# Reading a minibinder's interface with ThiS, side chain by side chain

The target was ThiS from Bacillales, a small sulfur carrier protein in thiamine biosynthesis.

Target sequence: MLQVHLNGKDTLLKEDCVTVDDLLADSPWNKEKILIELNGTVVRKEAYANTRLAEGDRIELVHFVGGG

Starting minibinder, 90 residues: LNPMERAALFNRLANILQKLLDEGLGAVAEGVKQMEEIAKKLSPGYASVVELAISISRDYLDGKESDADLRHNYRNFVEVFKRLARRELQ

Structure prediction before any mutation:
């Protein structure tokens, strides 16, 4: 199990959570209105499935509201 | 662009949105034009963040986004851009 910093909180990820895409699959948020920063770098949506998470990673997940 | 120049662009983006929050949403269209010009100077990854802010602003101009939701999203974008600016200078 990986421990990461998600939005400033120590968070223990499930064993099968390996990529950014895995992280978002368990989230309640719509992927179209999310911005992901991993260790200070923006992760593009196209890279979610290929971006692996590691112990101690710093993740900022910003969700935008509304219809558009 | 070097890190200082990128940080300056991120701070300009934050300032554009903060001014709209402080002074009212009457100038959103002008803010979009300013953000479009800045996005042209950024790499694709950073430009995509600005394009999301632009898209949300256009939805507001089209009547698809409430004032409250736009302000909430703008406060989040201000923090994102300030964080990106700080990262460039570390």
């Amino acid at each position: 199990m990986l421990q990461v910093h998600l939005n400033g909180k120590d968070t223990l990820l499930k064993e099968d959570c390996v990529t950014v895409d895995d992280l978002l699959a368990d989230s309640p948020w719509n992927k179209e209105k999310i911005l992901i920063e991993l260790n200070g770098t923006v992760v593009r949506k196209e890279a979610y499935a290929n971006t692996r998470l590691a112990e101690g990673d710093r993740i900022e997940l910003v969700h935008f509201v509304g219809g558009g | 662009l070097n890190p200082m120049e990128r940080a300056a662009l991120f701070n300009r983006l934050a300032n554009i949105l903060q001014k709209l929050l402080d002074e009212g949403l009457g100038a959103v269209a002008e803010g979009v034009k300013q953000m479009e010009e800045i996005a042209k100077k950024l790499s694709p990854g950073y430009a995509s963040v600005v394009e999301l802010a632009i898209s949300i602003s256009r939805d507001y101009l089209d009547g698809k986004e409430s004032d409250a939701d736009l302000r909430h999203n703008y406060r989040n974008f201000v923090e994102v851009f300030k964080r990106l600016a700080r990262r460039e200078l570390q």

The site combined strand and loop residues of ThiS. Leu35, Val42, Val62, Phe64 and Val65 offered a hydrophobic surface, with charged Lys33, Glu37 and Arg44 nearby and a glycine tail beyond Val65. The binder lay against it with its third and fourth helices.

Each candidate carried one or two substitutions in the binder and was compared with the current lead, the best design up to that point. All structures and effects on binding were computed, and none was measured.

## 1. Tyr46→Asp and Asn73→Ile

In the starting design, Tyr46 on helix 3 rested against the target's Val42. Asn73 on helix 4 touched the target's Phe64 and hydrogen-bonded to the backbone of Val65. With aspartate and isoleucine in their places, the candidate ranked about the same, and the starting design remained the lead.

Asp46 only grazed Val42. Ile73 gave up the hydrogen bond but lay against ThiS from Phe64 to Gly66, and neighboring contacts shifted. Gains and losses may have cancelled, although the effects of the two substitutions could not be separated.

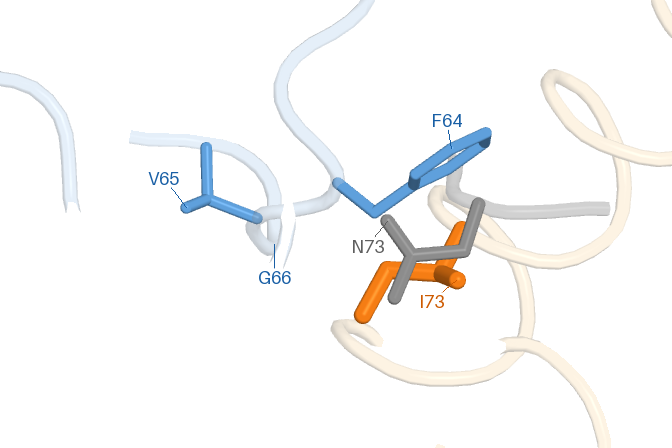
Asn73→Ile beside the target's Phe64, Val65 and Gly66, with the old side chain in gray, the new one in orange and target residues in blue. These views use one predicted model apiece and draw its polar contacts as dashes; some don't hold up in repeat predictions, and the text doesn't count them.

## 2. Leu84→Tyr

Leu84, on helix 4, made only glancing contact with the target's Glu37, Gly40 and Val42. With tyrosine there, the binder was predicted to bind far more tightly, and this candidate became the lead.

Tyr84 leaned on Glu37 and hydrogen-bonded to it. Salt bridges also appeared from the binder's Arg87 to Glu37, and from its Glu65 to the target's Lys33. Tyrosine probably suited the spot because it reaches farther than leucine and ends in a hydroxyl that can pair with a carboxylate.

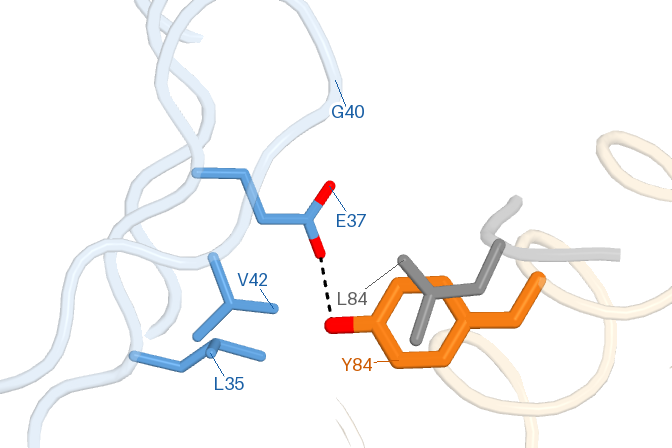
Leu84→Tyr with the target's Leu35, Glu37, Gly40 and Val42.

## 3. Arg83→Lys

Next door on helix 4, Arg83 formed a salt bridge with the target's Glu37. The lysine version was superior by the score and was carried forward along with Tyr84.

Lys83 made the same salt bridge, so the contacts did not explain the gain. Its smaller charged group may have fitted more easily among the side chains gathered around Glu37.

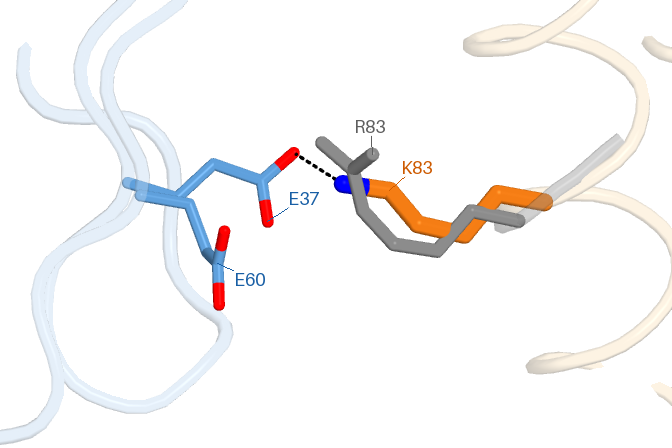
Arg83→Lys near the target's Glu37 and Glu60.

## 4. Ile56→Ala

Ile56, on helix 3, sat against the target's Phe64. Trimming it to alanine was predicted to destabilize the complex, so the isoleucine stayed.

Ala56 had no lasting contact with ThiS, and the binder's Leu52 traded Phe64 for the target's Leu35. A lone methyl group was probably too short to maintain the hydrophobic cover over the ring.

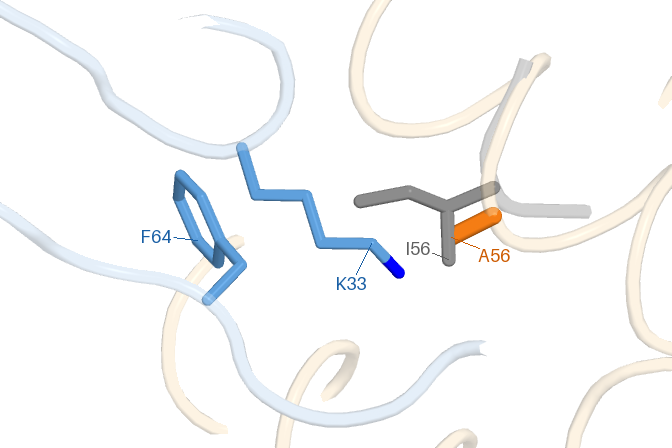
Ile56→Ala with the target's Lys33 and Phe64.

## 5. Val49→Met and Asn73→Tyr

Val49, on helix 3, touched the target's Leu35 and Val42, while Asn73 met its Phe64 and the Val65 backbone. The candidate with methionine and tyrosine ranked far lower and was set aside.

Met49 kept only Leu35. Tyr73 spread across the target's Lys33, Phe64, Val65 and Gly66 without the backbone hydrogen bond, and the binder's Glu65 lost its salt bridge to Lys33. The added bulk may have disturbed a close fit, but this pair alone could not show which substitution was responsible.

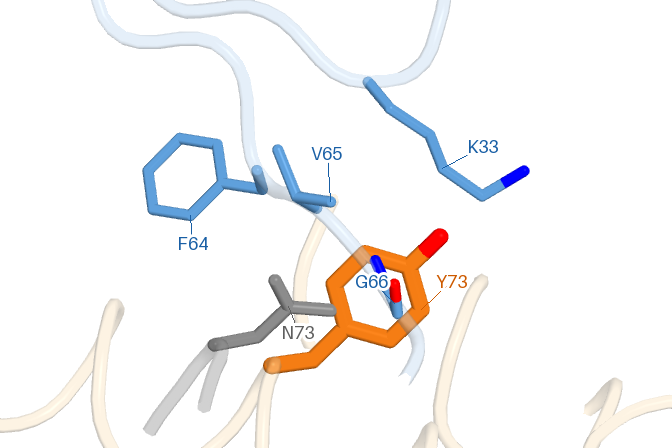
Asn73→Tyr among the target's Lys33, Phe64, Val65 and Gly66.

## 6. Phe77→Ala

Phe77, on helix 4, met another aromatic side chain, the target's Phe64. With alanine in its place, the binder was predicted to bind far more weakly, and the lead was unchanged.

Ala77 scarcely reached Phe64, probably leaving a hollow where the ring had been. A new salt bridge between the binder's Asp59 and the target's Lys33 did not make up the difference.

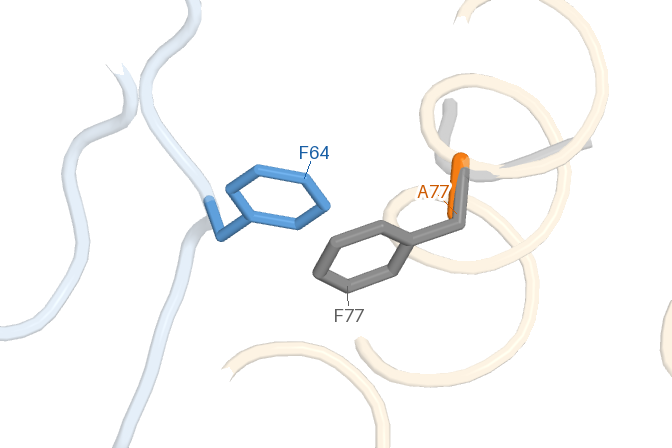
Phe77→Ala opposite the target's Phe64.

## 7. Phe77→Trp

Here the same partner of the target's Phe64 was enlarged to tryptophan. The candidate was inferior by the score and was not kept.

Trp77 still lay against Phe64, and the binder's Ile56 gained contact with the target's Lys33. Retaining an aromatic surface probably made this less costly than alanine, though the larger ring system may have fitted less well than phenylalanine.

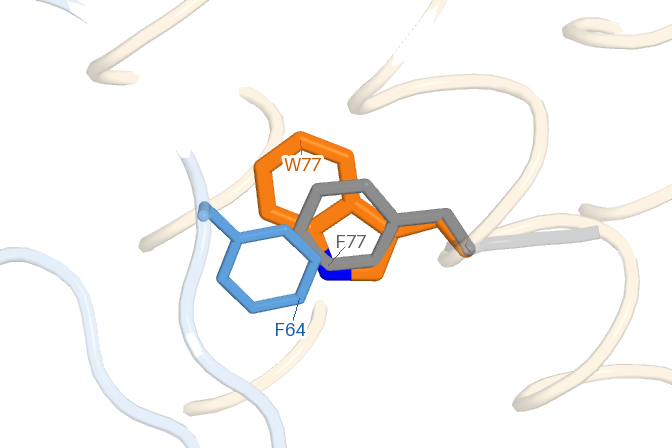
Phe77→Trp beside the target's Phe64.

## 8. Phe77→Asp

This substitution replaced the ring facing the target's Phe64 with a short, negatively charged side chain. It ranked far below the current lead and was dropped.

The binder could not be placed on ThiS with confidence, so no new contacts could be assigned. Aspartate probably combined the loss of hydrophobic surface with the cost of burying a charge.

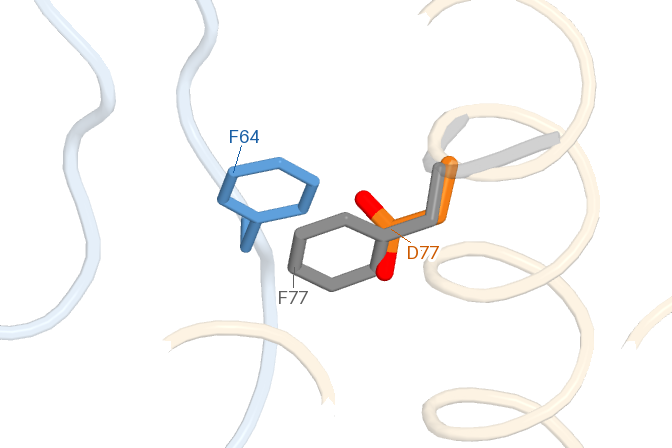
Phe77→Asp and the target's Phe64, with the variant overlaid on the earlier design's pose.

## 9. Glu65→Phe

From a binder loop, Glu65 formed a salt bridge with the target's Lys33, touched Gly66 and hydrogen-bonded to the Gly67 backbone. Phenylalanine there was predicted to destabilize the complex, and glutamate was retained.

Phe65 lay along the ThiS tail from Val65 to Gly67, while the binder's Ile56 and Asp59 picked up Lys33. Glycines offer a ring little to grip, which may be why the new packing did not repay the lost polar interactions.

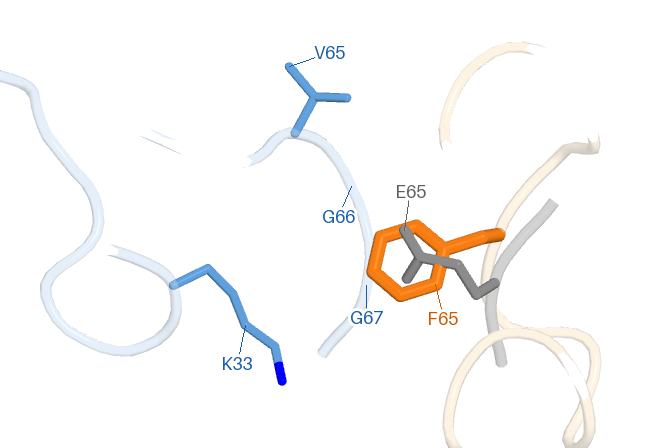
Glu65→Phe with the target's Lys33, Val65, Gly66 and Gly67.

## 10. Leu52→Tyr

Leu52, on helix 3, belonged to the cluster around the target's Phe64. The tyrosine candidate was far inferior by the score and went no further.

Tyr52 kept Phe64, reached the target's Lys33 and hydrogen-bonded to its Glu32 backbone. However, the binder's Ile56 lost Phe64, its Glu65 lost Lys33, and its Ser48 parted from the target's Arg44. The larger side chain seemed to make its contacts at the expense of others.

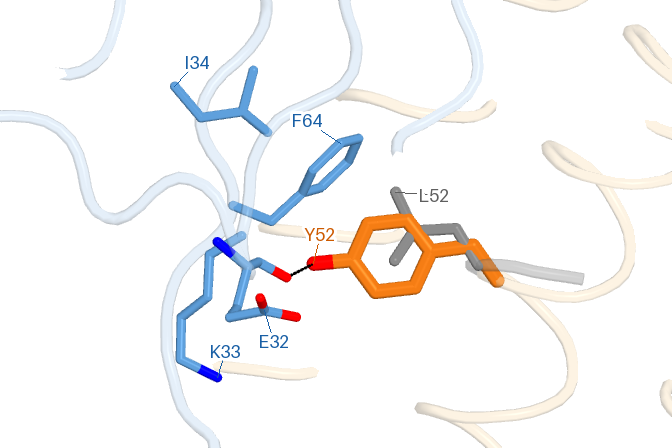
Leu52→Tyr among the target's Glu32, Lys33, Ile34 and Phe64.

## 11. Ser48→Tyr and Lys83→Arg

Ser48, on helix 3, touched the target's Arg44, and Lys83 paired with its Glu37. With tyrosine at 48 and arginine back at 83, the binder was predicted to bind much more weakly. Neither substitution was kept.

Tyr48 contacted the target's Val42 and Arg44 and hydrogen-bonded to its Lys45 backbone, while Arg83 preserved the salt bridge. These contacts did not account for the drop. Candidate 3 suggested that arginine bore some of the cost, and the bulky tyrosine may have added to it.

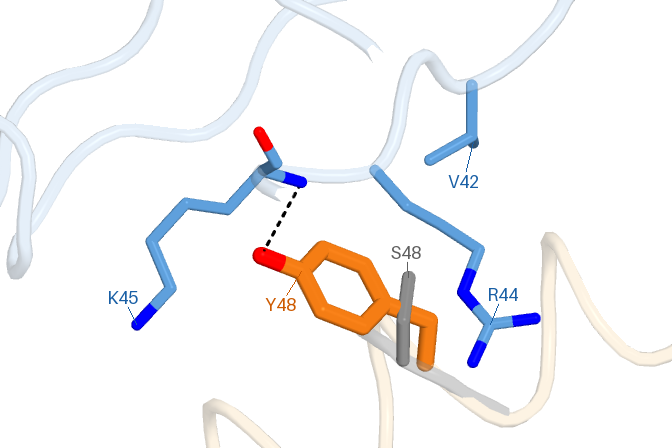
Ser48→Tyr near the target's Val42, Arg44 and Lys45.

## 12. Gly45→Asp and Phe77→Leu

Gly45, on helix 3, just brushed the target's Val42, and Phe77 rested on its Phe64. Substituting aspartate and leucine gave a candidate that ranked lower, leaving the lead as it was.

Asp45 touched Val42 and formed a salt bridge with the target's Arg44. Leu77 still reached Phe64, but the binder's Asn76 no longer did. The other results at position 77 made leucine a plausible cause, although neither substitution was tested alone.

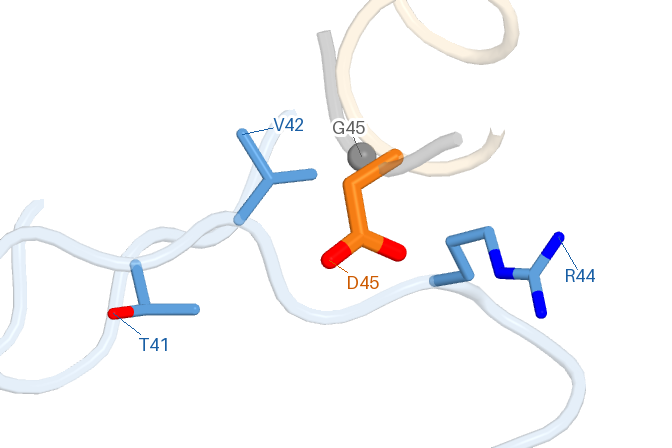
Gly45→Asp with the target's Thr41, Val42 and Arg44.

## 13. Asn73→Leu

Asn73, which touched the target's Phe64 and hydrogen-bonded to its Val65 backbone, became leucine, similar in size but nonpolar. This was predicted to destabilize the complex greatly, and asparagine stayed.

Leu73 contacted both residues without the hydrogen bond. The binder's Ile56 also lost Phe64, and its Glu65 lost the bond to the target's Gly67. Asparagine may have helped position the tail. Still, isoleucine had lacked the same bond in candidate 1 with no net penalty, so side-chain shape or the different surrounding sequence probably mattered too.

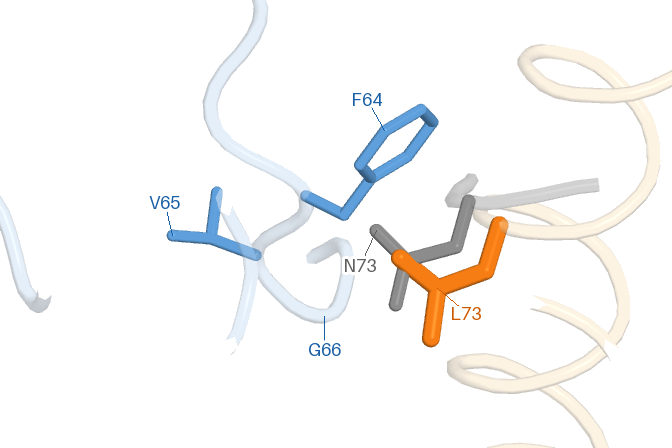
Asn73→Leu beside the target's Phe64, Val65 and Gly66.

## 14. Asn73→Tyr

Tyrosine again replaced the asparagine facing the target's Phe64 and Val65, this time with the binder's Val49 intact. The candidate ranked far lower and was discarded.

Tyr73 covered the same broad patch as in candidate 5, while the binder's Ile56, Glu65 and Asp69 lost contacts with the target's Phe64, Gly67 and Val65, respectively. This substitution was enough for a large loss by itself, perhaps because the ring displaced the tail. The effect of Val49→Met remained unknown.

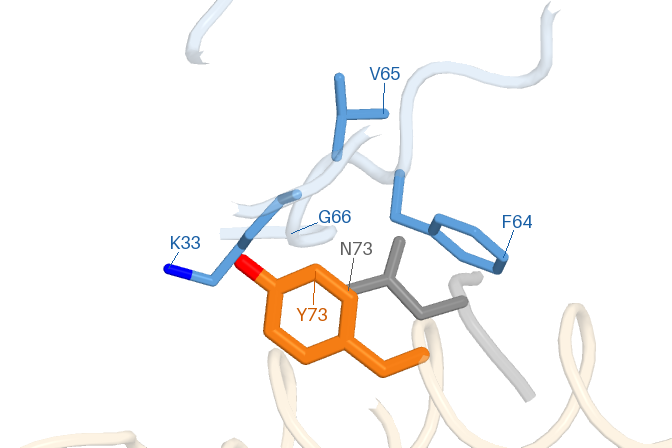
Asn73→Tyr with the target's Lys33, Phe64, Val65 and Gly66.

## 15. Asp59→Glu and Asn76→Leu

In the current lead, Asp59 on helix 3 had no persistent contact with ThiS, while Asn76 on helix 4 lay against the target's Val62 and Phe64. Together, glutamate and leucine were predicted to stabilize the complex, and both were carried forward.

Glu59, longer by one methylene, formed a salt bridge with the target's Lys33. Leu76 kept asparagine's partners but offered them a nonpolar surface. Better reach, a better hydrophobic match or both could have produced the gain.

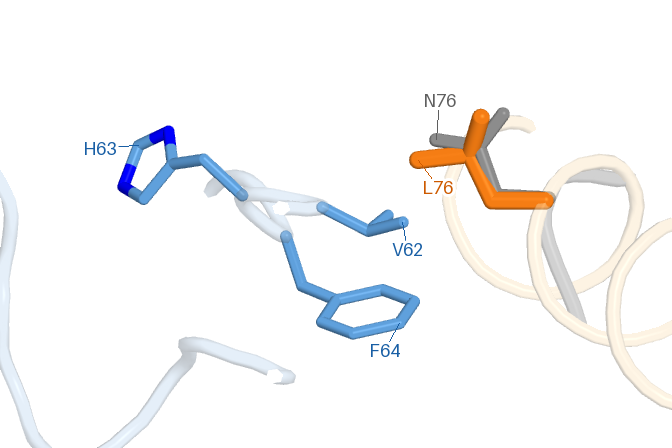
Asn76→Leu against the target's Val62, His63 and Phe64.

## 16. Leu52→Pro

Leu52, still touching the target's Phe64 from helix 3, was changed to proline. By the score, this candidate was far inferior to the new lead and was not adopted.

Pro52 kept Phe64, but the binder's Tyr46, Val49 and Glu65 lost contact with the target's Val42, Leu35 and Lys33, respectively. Proline lacks the backbone NH that normally bonds within a helix, so a distorted helix 3 was a likely cause.

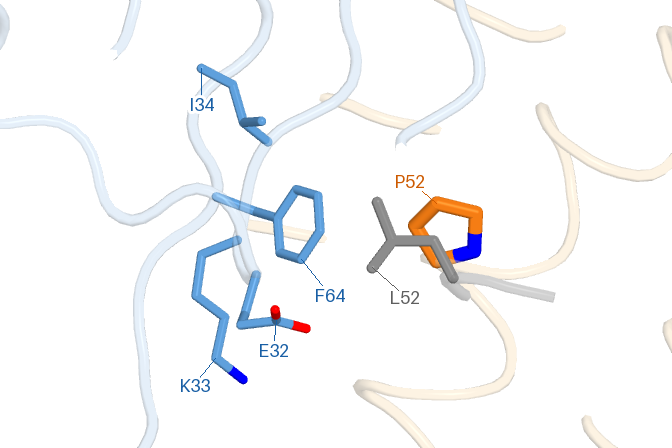
Leu52→Pro with the target's Glu32, Lys33, Ile34 and Phe64.

## What ThiS asked of a binder

Candidate 15 was the best of the series. It carried Asp59→Glu, Asn76→Leu, Arg83→Lys and Leu84→Tyr, ranked far higher than the starting design, and had a confidently predicted interface.

Final sequence: LNPMERAALFNRLANILQKLLDEGLGAVAEGVKQMEEIAKKLSPGYASVVELAISISREYLDGKESDADLRHNYRLFVEVFKKYARRELQ

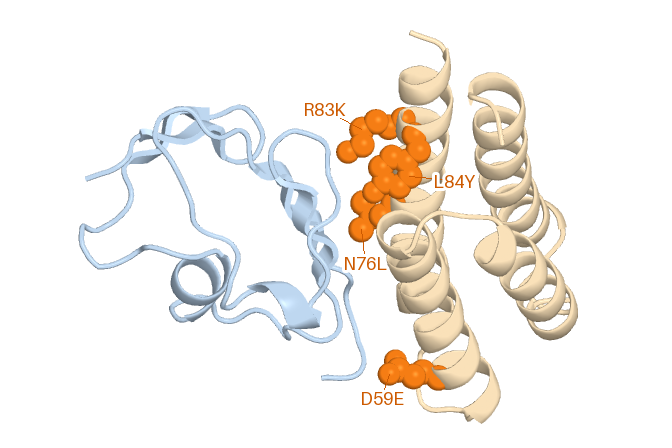
The final complex, with ThiS in pale blue, the binder in pale orange and the side chains that differ from the start as orange spheres.

The predictions favored a snug hydrophobic cradle for the target's Phe64, built from the binder's Leu52, Ile56, Leu76 and Phe77, with phenylalanine the best residue tried at 77. Alongside it, the binder's Tyr46, Val49 and Val80 covered the patch formed by the target's Leu35 and Val42.

Around that core, they favored matched polar partners. The target's Glu37 took a hydrogen-bonding tyrosine at binder position 84 and positive charges at 83 and 87, with lysine preferred at 83. Its Lys33 took glutamates at 59 and 65, and its Val65 backbone was well served by asparagine at 73.

They argued against shrinking binder positions 56 or 77, placing aspartate or tryptophan at 77, tyrosine or proline at 52, leucine or tyrosine at 73, and phenylalanine at 65. Several larger side chains touched more of ThiS yet ranked lower, so a new contact was best judged together with what happened to its neighbors.